# Fitting a Nanobody to the Divalent-Cation Tolerance Protein CutA

A surface that mixes hydrocarbon, exposed backbone and charged side chains sets a binder competing tasks. It must cover the nonpolar atoms while compensating any polar group that it takes out of water. The divalent-cation tolerance protein CutA from Calditrichota poses this problem where a helical stretch lies beside the end of its chain.

Target sequence: MQALLVYSTFPDEKSAREAARILLDKHLAACCTVTPGVRSLYHWQGKVENSEEILLTIKSALSCYPHLEDLLQKHHPYEVPEIIAHKIDLLSESYARWIESIVSEACP

Starting nanobody: EVQLVESGGGLVQAGGSLRLSCVASGISFFAEMNAWYRQPPGNERDWVATITDDSTSYADSVKGRFTVSRDNAKNTLYLQMNSLEPEDTATYYCWDVEYRIWGQGTLVTVSS

The predicted pose of the binder on its target:
């Protein structure tokens, strides 16, 4: 199992929590962390925007990623949401086994 | 009863190609997500490829050589395997996330 860390930013906590619930209910994520108070500066339609956002941090596995991304896109309030991922090269053995125990229902 | 049945395995020389099929029965169509896994002799089952309505993804070891596709009207999942290597020798299984079921597997043997 290749563990995966996924990030996505949301306009409000309610939408971030709703997306997290969907992923957790489908066992496509072992853990979702909701971080408020994030400031995003980004190019949009020829301007640099400055927005307060919510960061959703997702712990999952590479084999789940296509389905995870699809659901995240479908349930995201933005038309072009930030969804990016890193392979987790190093994590504790016990934490890796826990992630696998959760996501293996959807992504064995 | 819902069943998945893999076919298309066999003996092939390195550099060759095979196309695997997985036919679902007992339902009208596949679920949101399907995947191919493989179990090399004496080893754990490994993820190969995943398909949804909108995207596909592949394990690094098969990227550029394997293509997953499906025909929902025929309840069939496909794996096109090109440029086969001896390391691709395994029993290949299809997986359905909605029903959380495996097929019986189809053996692919790649000789050098």
């Amino acid at each position: 199992m290749q563990a995966l860390l996924v990030y996505s930013t949301f306009p409000d906590e309610k939408s971030a929590r709703e997306a997290a619930r969907i992923l957790l209910d489908k066992h496509l994520a072992a853990c979702c962390t909701v971080t408020p108070g994030v400031r995003s500066l980004y190019h949009w339609q020829g301007k640099v925007e400055n927005s307060e956002e919510i960061l959703l941090t997702i712990k999952s596995a590479l084999s789940c990623y296509p389905h995870l991304e699809d659901l995240l896109q479908k349930h995201h309030p933005y038309e072009v949401p930030e969804i990016i991922a890193h392979k987790i090269d190093l994590l504790s053995e016990s934490y890796a086994r826990w992630i696998e125990s959760i996501v293996s229902e959807a992504c064995p | 009863e819902v069943q998945l049945v893999e076919s298309g395995g066999g003996l092939v020389q390195a550099g060759g190609s095979l196309r695997l099929s997985c036919v679902a029965s007992g339902i009208s169509f596949f679920a949101e997500m399907n995947a191919w896994y493989r179990q090399p002799p004496g080893n754990e089952r490994d993820w190969v490829a995943t398909i949804t309505d909108d995207s596909t993804s592949y394990a690094d070891s098969v990227k550029g050589r394997f293509t997953v596709s499906r025909d929902n009207a025929k309840n069939t999942l496909y794996l096109q395997m090109n440029s086969l290597e001896p390391e691709d020798t395994a029993t290949y299984y299809c997986w359905d996330v909605e029903y959380r079921i495996w097929g019986q597997g189809t053996l692919v043997t790649v000789s050098s």

All structures and binding outcomes here come from computation, and none has been measured. Numbering is sequential along each chain rather than by antibody convention.

At the start, the nanobody's second binding loop, CDR2, rests on target Pro66 and His67, and CDR1 also meets His67. CDR3 and nearby framework residues hold the target's C-terminal segment, Glu105 to Pro108.

## The acidic residues and the helix face

Trial 1 makes the change Arg100→Leu in CDR3, where the arginine lies against target Glu105 and forms a salt bridge with it. Predicted binding is reduced, and the starting design remains the running best. The variant has no reliable placement on the target, but loss of the charge pair is a plausible cause.

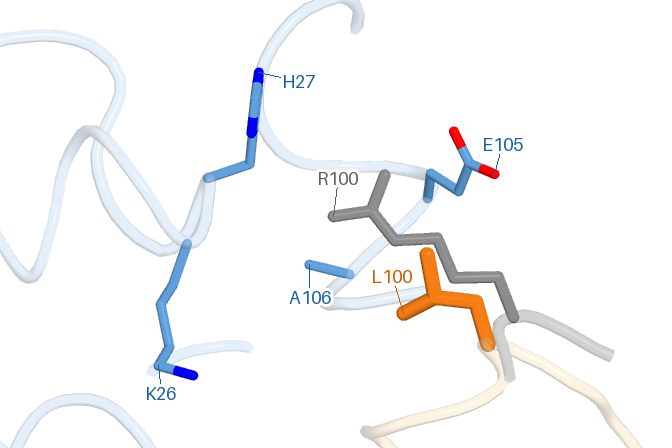
Arg100→Leu is shown with the old side chain in gray, the new one in orange, and target Lys26, His27, Glu105 and Ala106 in blue. The close-ups each come from a single predicted structure, whose polar contacts are dashed; the text goes by what most predictions agree on, which may be fewer bonds.

Trial 2 introduces Asp54→Gln in CDR2, where the aspartate sits near another negative charge, target Asp70. Predicted binding is essentially unchanged, so Asp54 stays. The glutamine touches Asp70 and hydrogen-bonds to it, an apparently better pairing whose benefit may be offset by the cost of ordering a flexible polar side chain.

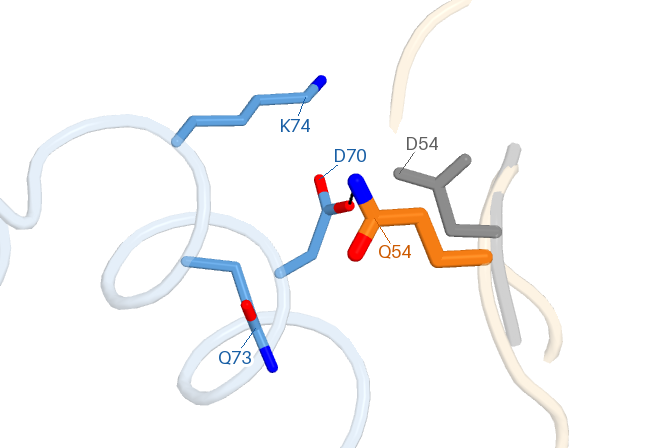
Asp54→Gln appears beside target Asp70, Gln73 and Lys74.

Trial 3 combines Thr52→Leu, Ser57→Ala and Arg100→Lys. The threonine contacts target Pro66 and His67, the serine rests on Pro66, and the arginine pairs with Glu105. The combination is inferior by the score and is dropped. No dependable complex emerges. Leucine may crowd the helix, but the three effects cannot be separated.

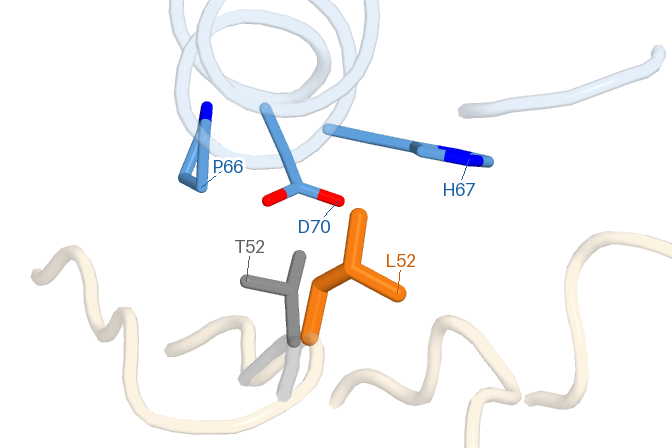
Thr52→Leu is laid onto the earlier design's pose, near target Pro66, His67 and Asp70.

Trial 4 makes Ser57→Phe, replacing the small side chain that leans on target Pro66. Predicted binding is improved, and this becomes the running best. The phenyl ring covers target Tyr65 as well as Pro66, and the known fit of aromatic faces against proline rings offers a likely reason.

The nanobody also shifts. Its Arg100 gains a hydrogen bond to the backbone of target Lys26 and a contact with Ala106. Meanwhile, binder Glu32 loses its hydrogen bond to target His67, and binder Thr52 and Val97 draw away from His67 and Ala106, respectively.

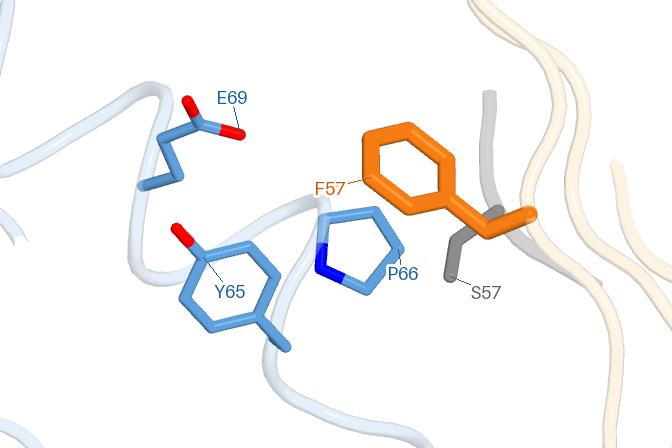
Ser57→Phe is drawn with target Tyr65, Pro66 and Glu69.

## The contacts at target Glu105 and Pro66

Trial 5 tests Arg100→Lys alone. The arginine now engages target Glu105, Ala106 and the Lys26 backbone. The change is predicted to be tolerated, without a gain, so arginine is retained. Lysine only grazes Glu105, which suggests that a positive charge in this neighborhood matters more than arginine's particular contacts.

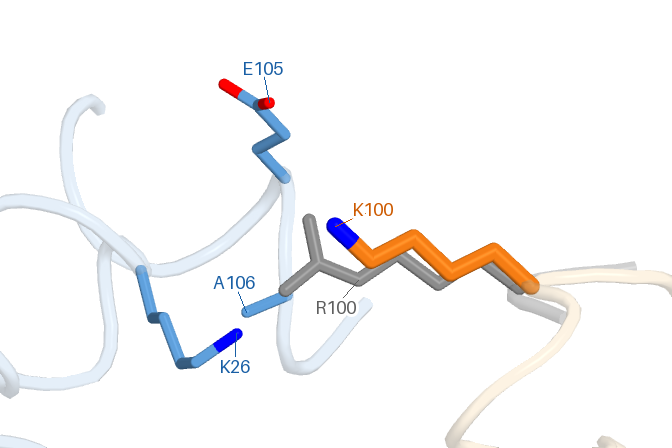
Arg100→Lys is shown near target Lys26, Glu105 and Ala106.

Trial 6 replaces the same salt-bridging arginine through Arg100→Tyr. Predicted binding is reduced, and the change is discarded. Tyrosine still lies against target Glu105 and Ala106, so surface contact alone seems a poor substitute for charge.

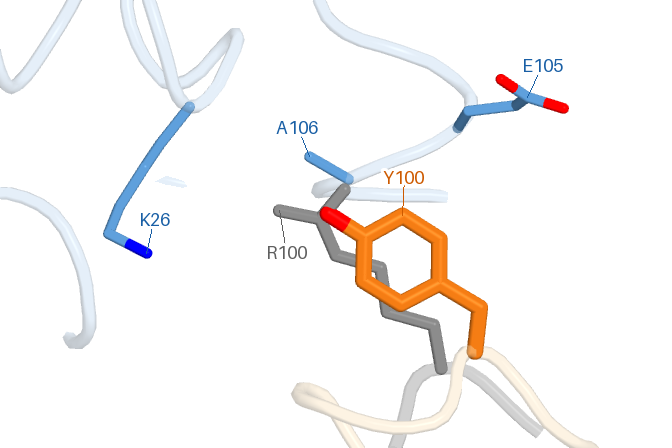
Arg100→Tyr appears with target Lys26, Glu105 and Ala106.

Trial 7 makes Phe57→His, exchanging the ring that covers target Tyr65 and Pro66. The variant is inferior by the score, and phenylalanine stays. Its position on the target is uncertain, but the smaller, more polar imidazole probably gains less from lying on these rings and pays more to shed water.

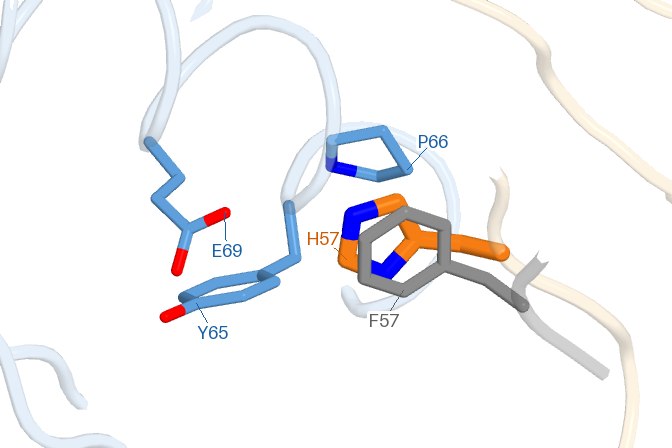
Phe57→His is drawn beside target Tyr65, Pro66 and Glu69.

Trial 8 introduces Arg100→Phe at the residue linking target Glu105, Ala106 and Lys26. The change is predicted to be severely damaging and is rejected. There is no trustworthy pose to inspect. Phenylalanine offers neither charge nor tyrosine's hydroxyl group, which may explain its larger penalty in these polar surroundings.

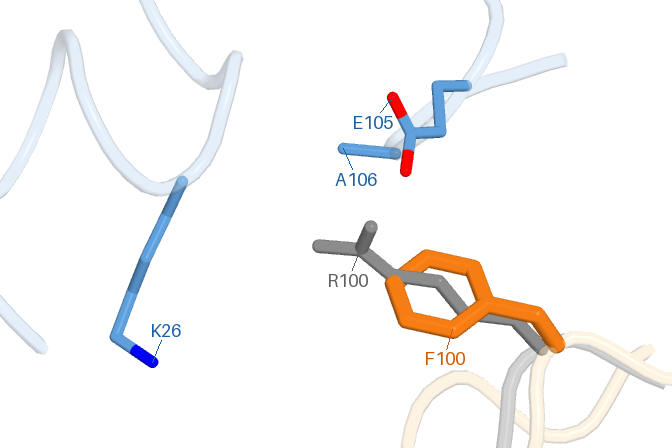
Arg100→Phe is overlaid on the earlier design's pose, with target Lys26, Glu105 and Ala106.

Trial 9 combines Thr52→Ser, Phe57→Ser and Arg100→Lys. Beforehand, the threonine only brushes target Pro66, the phenylalanine covers Tyr65 and Pro66, and the arginine reaches Glu105, Ala106 and Lys26. The result is superior by the score, and all three changes enter the running best.

The pose shifts again. Binder Ser52 meets target Pro66 and His67, while the restored Ser57 sits against Leu62 and Pro66 and hydrogen-bonds to the Leu62 backbone. Lys100 forms a salt bridge with target Glu105. Elsewhere in the binder, Thr50 gains a hydrogen bond to the backbone of target Ser63, Ser55 reaches Pro66, and Val97 regains Ala106. Smaller side chains may let CDR2 settle close enough to reach the target backbone, although no single change can take the credit.

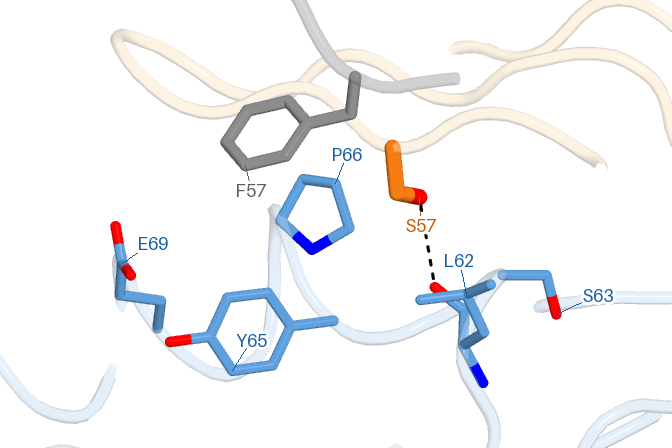
Phe57→Ser is shown among target Leu62, Ser63, Tyr65, Pro66 and Glu69.

## CDR2 along the target helix

Trial 10 makes Thr50→Val. The threonine contacts target Ser63 and Pro66 and hydrogen-bonds to the Ser63 backbone. Predicted binding is sharply reduced, so threonine is kept. The variant cannot be placed with confidence. Because valine has nearly the same shape, with a methyl in place of the hydroxyl, the lost hydrogen bond is the likely cause.

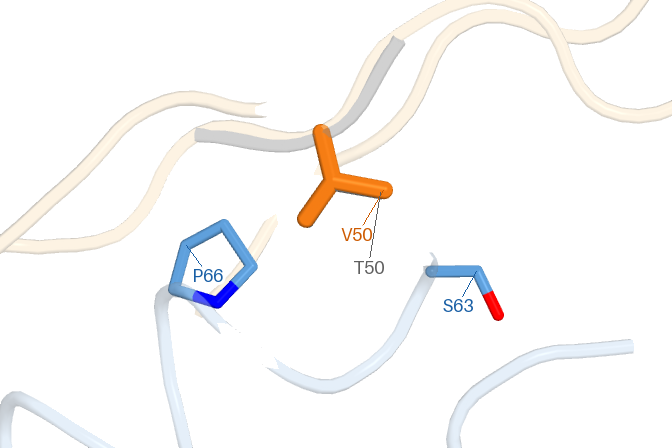
Thr50→Val is superimposed on the earlier design's pose, beside target Ser63 and Pro66.

Trial 11 introduces Tyr58→Pro at a residue in only glancing contact with target Leu62. The change is predicted to be damaging and is set aside. Proline makes no lasting target contact, and its neighbor Ser57 loses both its hydrogen bond and its packing with Leu62. The constrained proline backbone probably disturbs the segment that positions this serine.

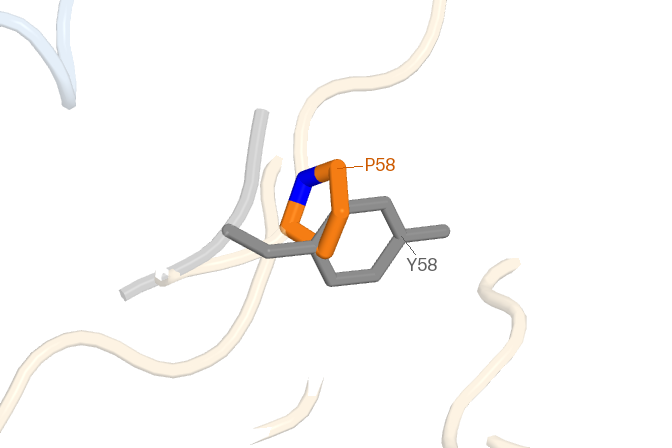
Tyr58→Pro is shown with no target residue close enough to draw.

Trial 12 makes Asp53→Glu. The aspartate forms a salt bridge with target Lys74 but also touches the like-charged Asp70. Predicted binding is about unchanged, and aspartate remains. Glu53 hydrogen-bonds to Asp70 through its backbone, yet keeps the repulsion and loses the Lys74 pairing. Binder Glu32 gains a salt bridge to target Lys26, and binder Ser52 a hydrogen bond to Asp70. Gains and losses appear to cancel.

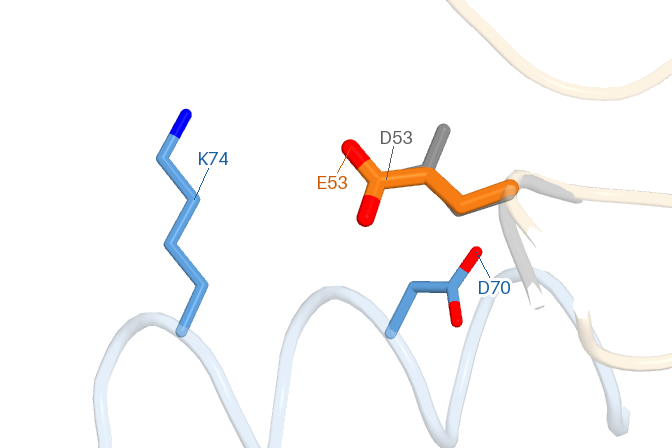
Asp53→Glu appears next to target Asp70 and Lys74.

Trial 13 joins Ser55→Gly, Ser57→His and Val97→Ala. Both serines touch target Pro66, Ser57 also bonds to the Leu62 backbone, and the valine rests on target Ala106. The variant is far inferior by the score and is not kept. Without a credible pose, the cause stays open: histidine may not fit the serine's space, while the other changes trim side chains that touch the target.

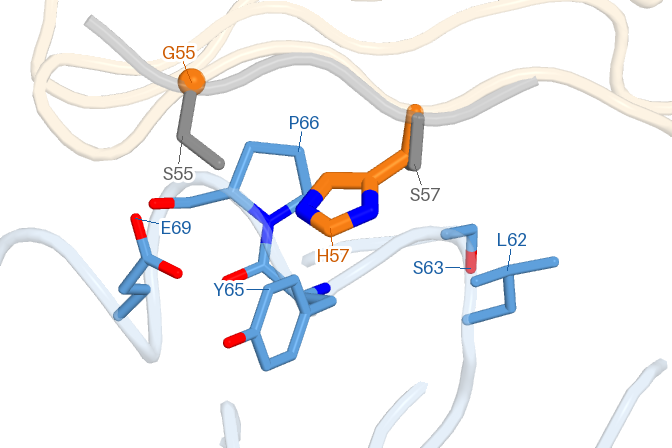
Ser57→His and Ser55→Gly are laid onto the earlier design's pose, near target Leu62, Tyr65, Pro66 and Glu69.

Trial 14 combines Ser52→Asn, Asp53→Asn and Lys100→Ser. The serine contacts target Pro66 and His67, and the aspartate and lysine form salt bridges with target Lys74 and Glu105, respectively. Predicted binding is greatly reduced, and the running best stands. The nanobody adopts a different pose, with Asn52 hydrogen-bonded to the backbone of target Pro108 and neither Asn53 nor Ser100 in stable contact. Removing both charge pairs while enlarging residue 52 may undermine the earlier arrangement.

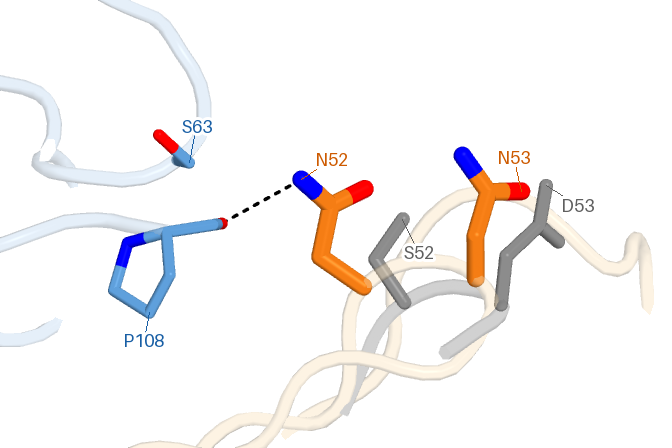
Ser52→Asn and Asp53→Asn are shown with the old binder laid onto the new pose, near target Ser63 and Pro108.

## The rim and center of the interface

Trial 15 makes Asp54→Val, at a residue that now has no persistent contact with the target. The change is predicted to be strongly advantageous and joins the running best. Valine nestles against target Glu69 and Asp70. Binder Ser52 gains a hydrogen bond to the Pro66 backbone while leaving His67, and binder Ser55 loses its contact with Pro66.

Removing a negative charge near two acids probably helps, but glutamine does that too and brings no gain in trial 2. Valine's compact fit against the carbon portions of these residues may make the difference, though the two trials start from different designs.

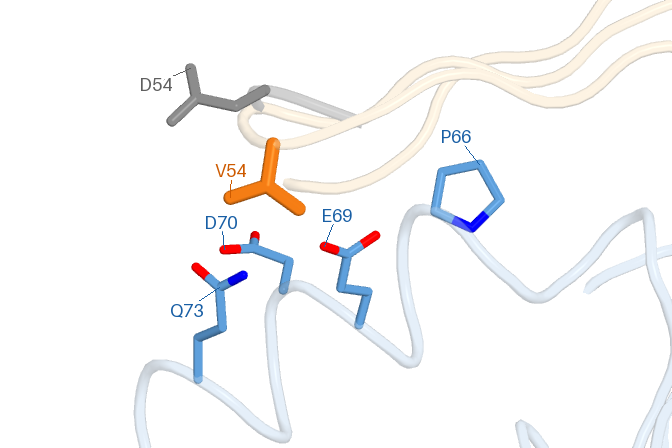
Asp54→Val is drawn with target Pro66, Glu69, Asp70 and Gln73.

Trial 16 brings together Thr50→Gln, Ser52→Leu and Val97→Glu. The threonine and serine hydrogen-bond to the target backbone at Ser63 and Pro66, and the valine touches target Ala106. The set is predicted to be highly damaging and is discarded. No well-defined complex results. Larger side chains probably disrupt the close approach to the helix, and glutamate may be repelled by target Glu105, but their shares are unknown.

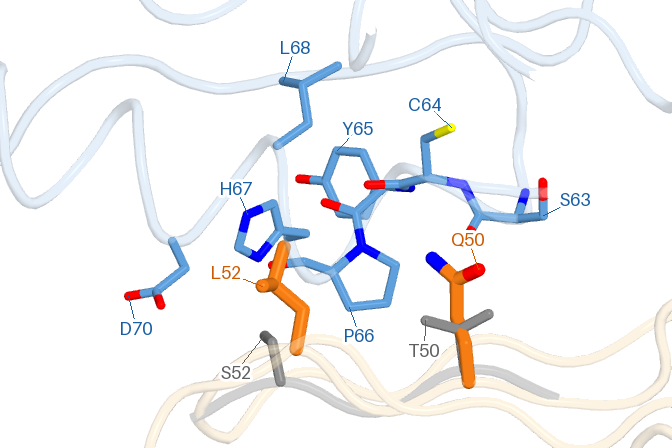
Ser52→Leu and Thr50→Gln are overlaid on the earlier design's pose, with target Ser63, Pro66, His67 and neighboring residues.

Trial 17 introduces Ser28→Asp in CDR1, where the serine has no regular partner on the target. Predicted binding is effectively unchanged, and serine is retained. The aspartate likewise finds no partner, which probably explains the indifference, although binder Glu32 gains a salt bridge with target Lys26.

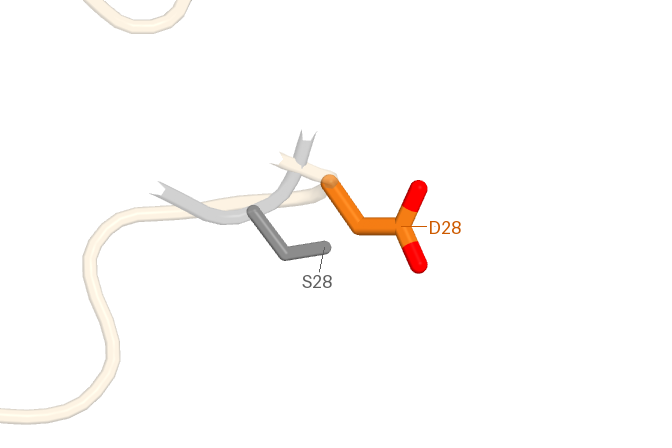
Ser28→Asp appears without any target residue in drawing range.

## The interface as a whole

The best design overall comes from trial 15 and is far superior to the start by the score. It carries Thr52→Ser, Asp54→Val and Arg100→Lys, with position 57 back at its original serine.

Final nanobody: EVQLVESGGGLVQAGGSLRLSCVASGISFFAEMNAWYRQPPGNERDWVATISDVSTSYADSVKGRFTVSRDNAKNTLYLQMNSLEPEDTATYYCWDVEYKIWGQGTLVTVSS

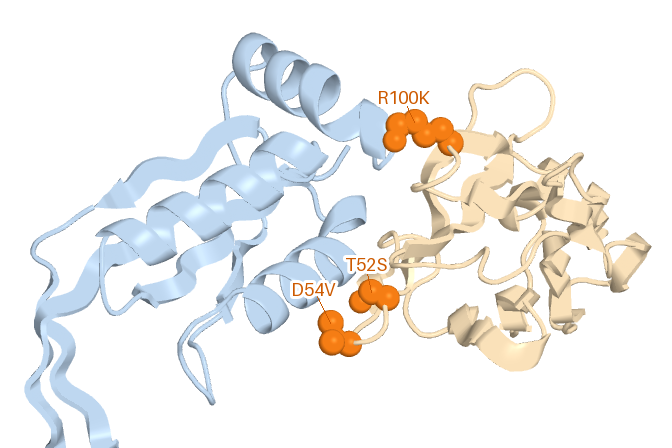
The final complex shows the target in pale blue and the binder in pale orange, with side chains that differ from the start as orange spheres.

The predictions favor small hydroxyl side chains along CDR2, where binder Thr50, Ser52 and Ser57 hydrogen-bond to the target backbone at Ser63, Pro66 and Leu62. The evidence is most direct for Thr50, and position 57 also accepts phenylalanine in a shifted pose. They favor a compact nonpolar residue at binder position 54, against target Glu69 and Asp70, and lysine or arginine at position 100, near target Glu105.

Other modelled contacts are never varied, so their importance is untested. Binder Tyr37, Trp95 and Trp102 surround target Pro108, binder Trp47 covers target Leu62 and Ser63, binder Glu32 and Met33 meet target His67, and binder Asp60 pairs with target Lys87.

Within the binder, the predictions argue against removing the hydroxyl at 50 or the positive charge at 100, and against histidine at 57 or proline at 58. Larger residues at 50 and 52 also look unfavorable, though that evidence comes only from combined changes.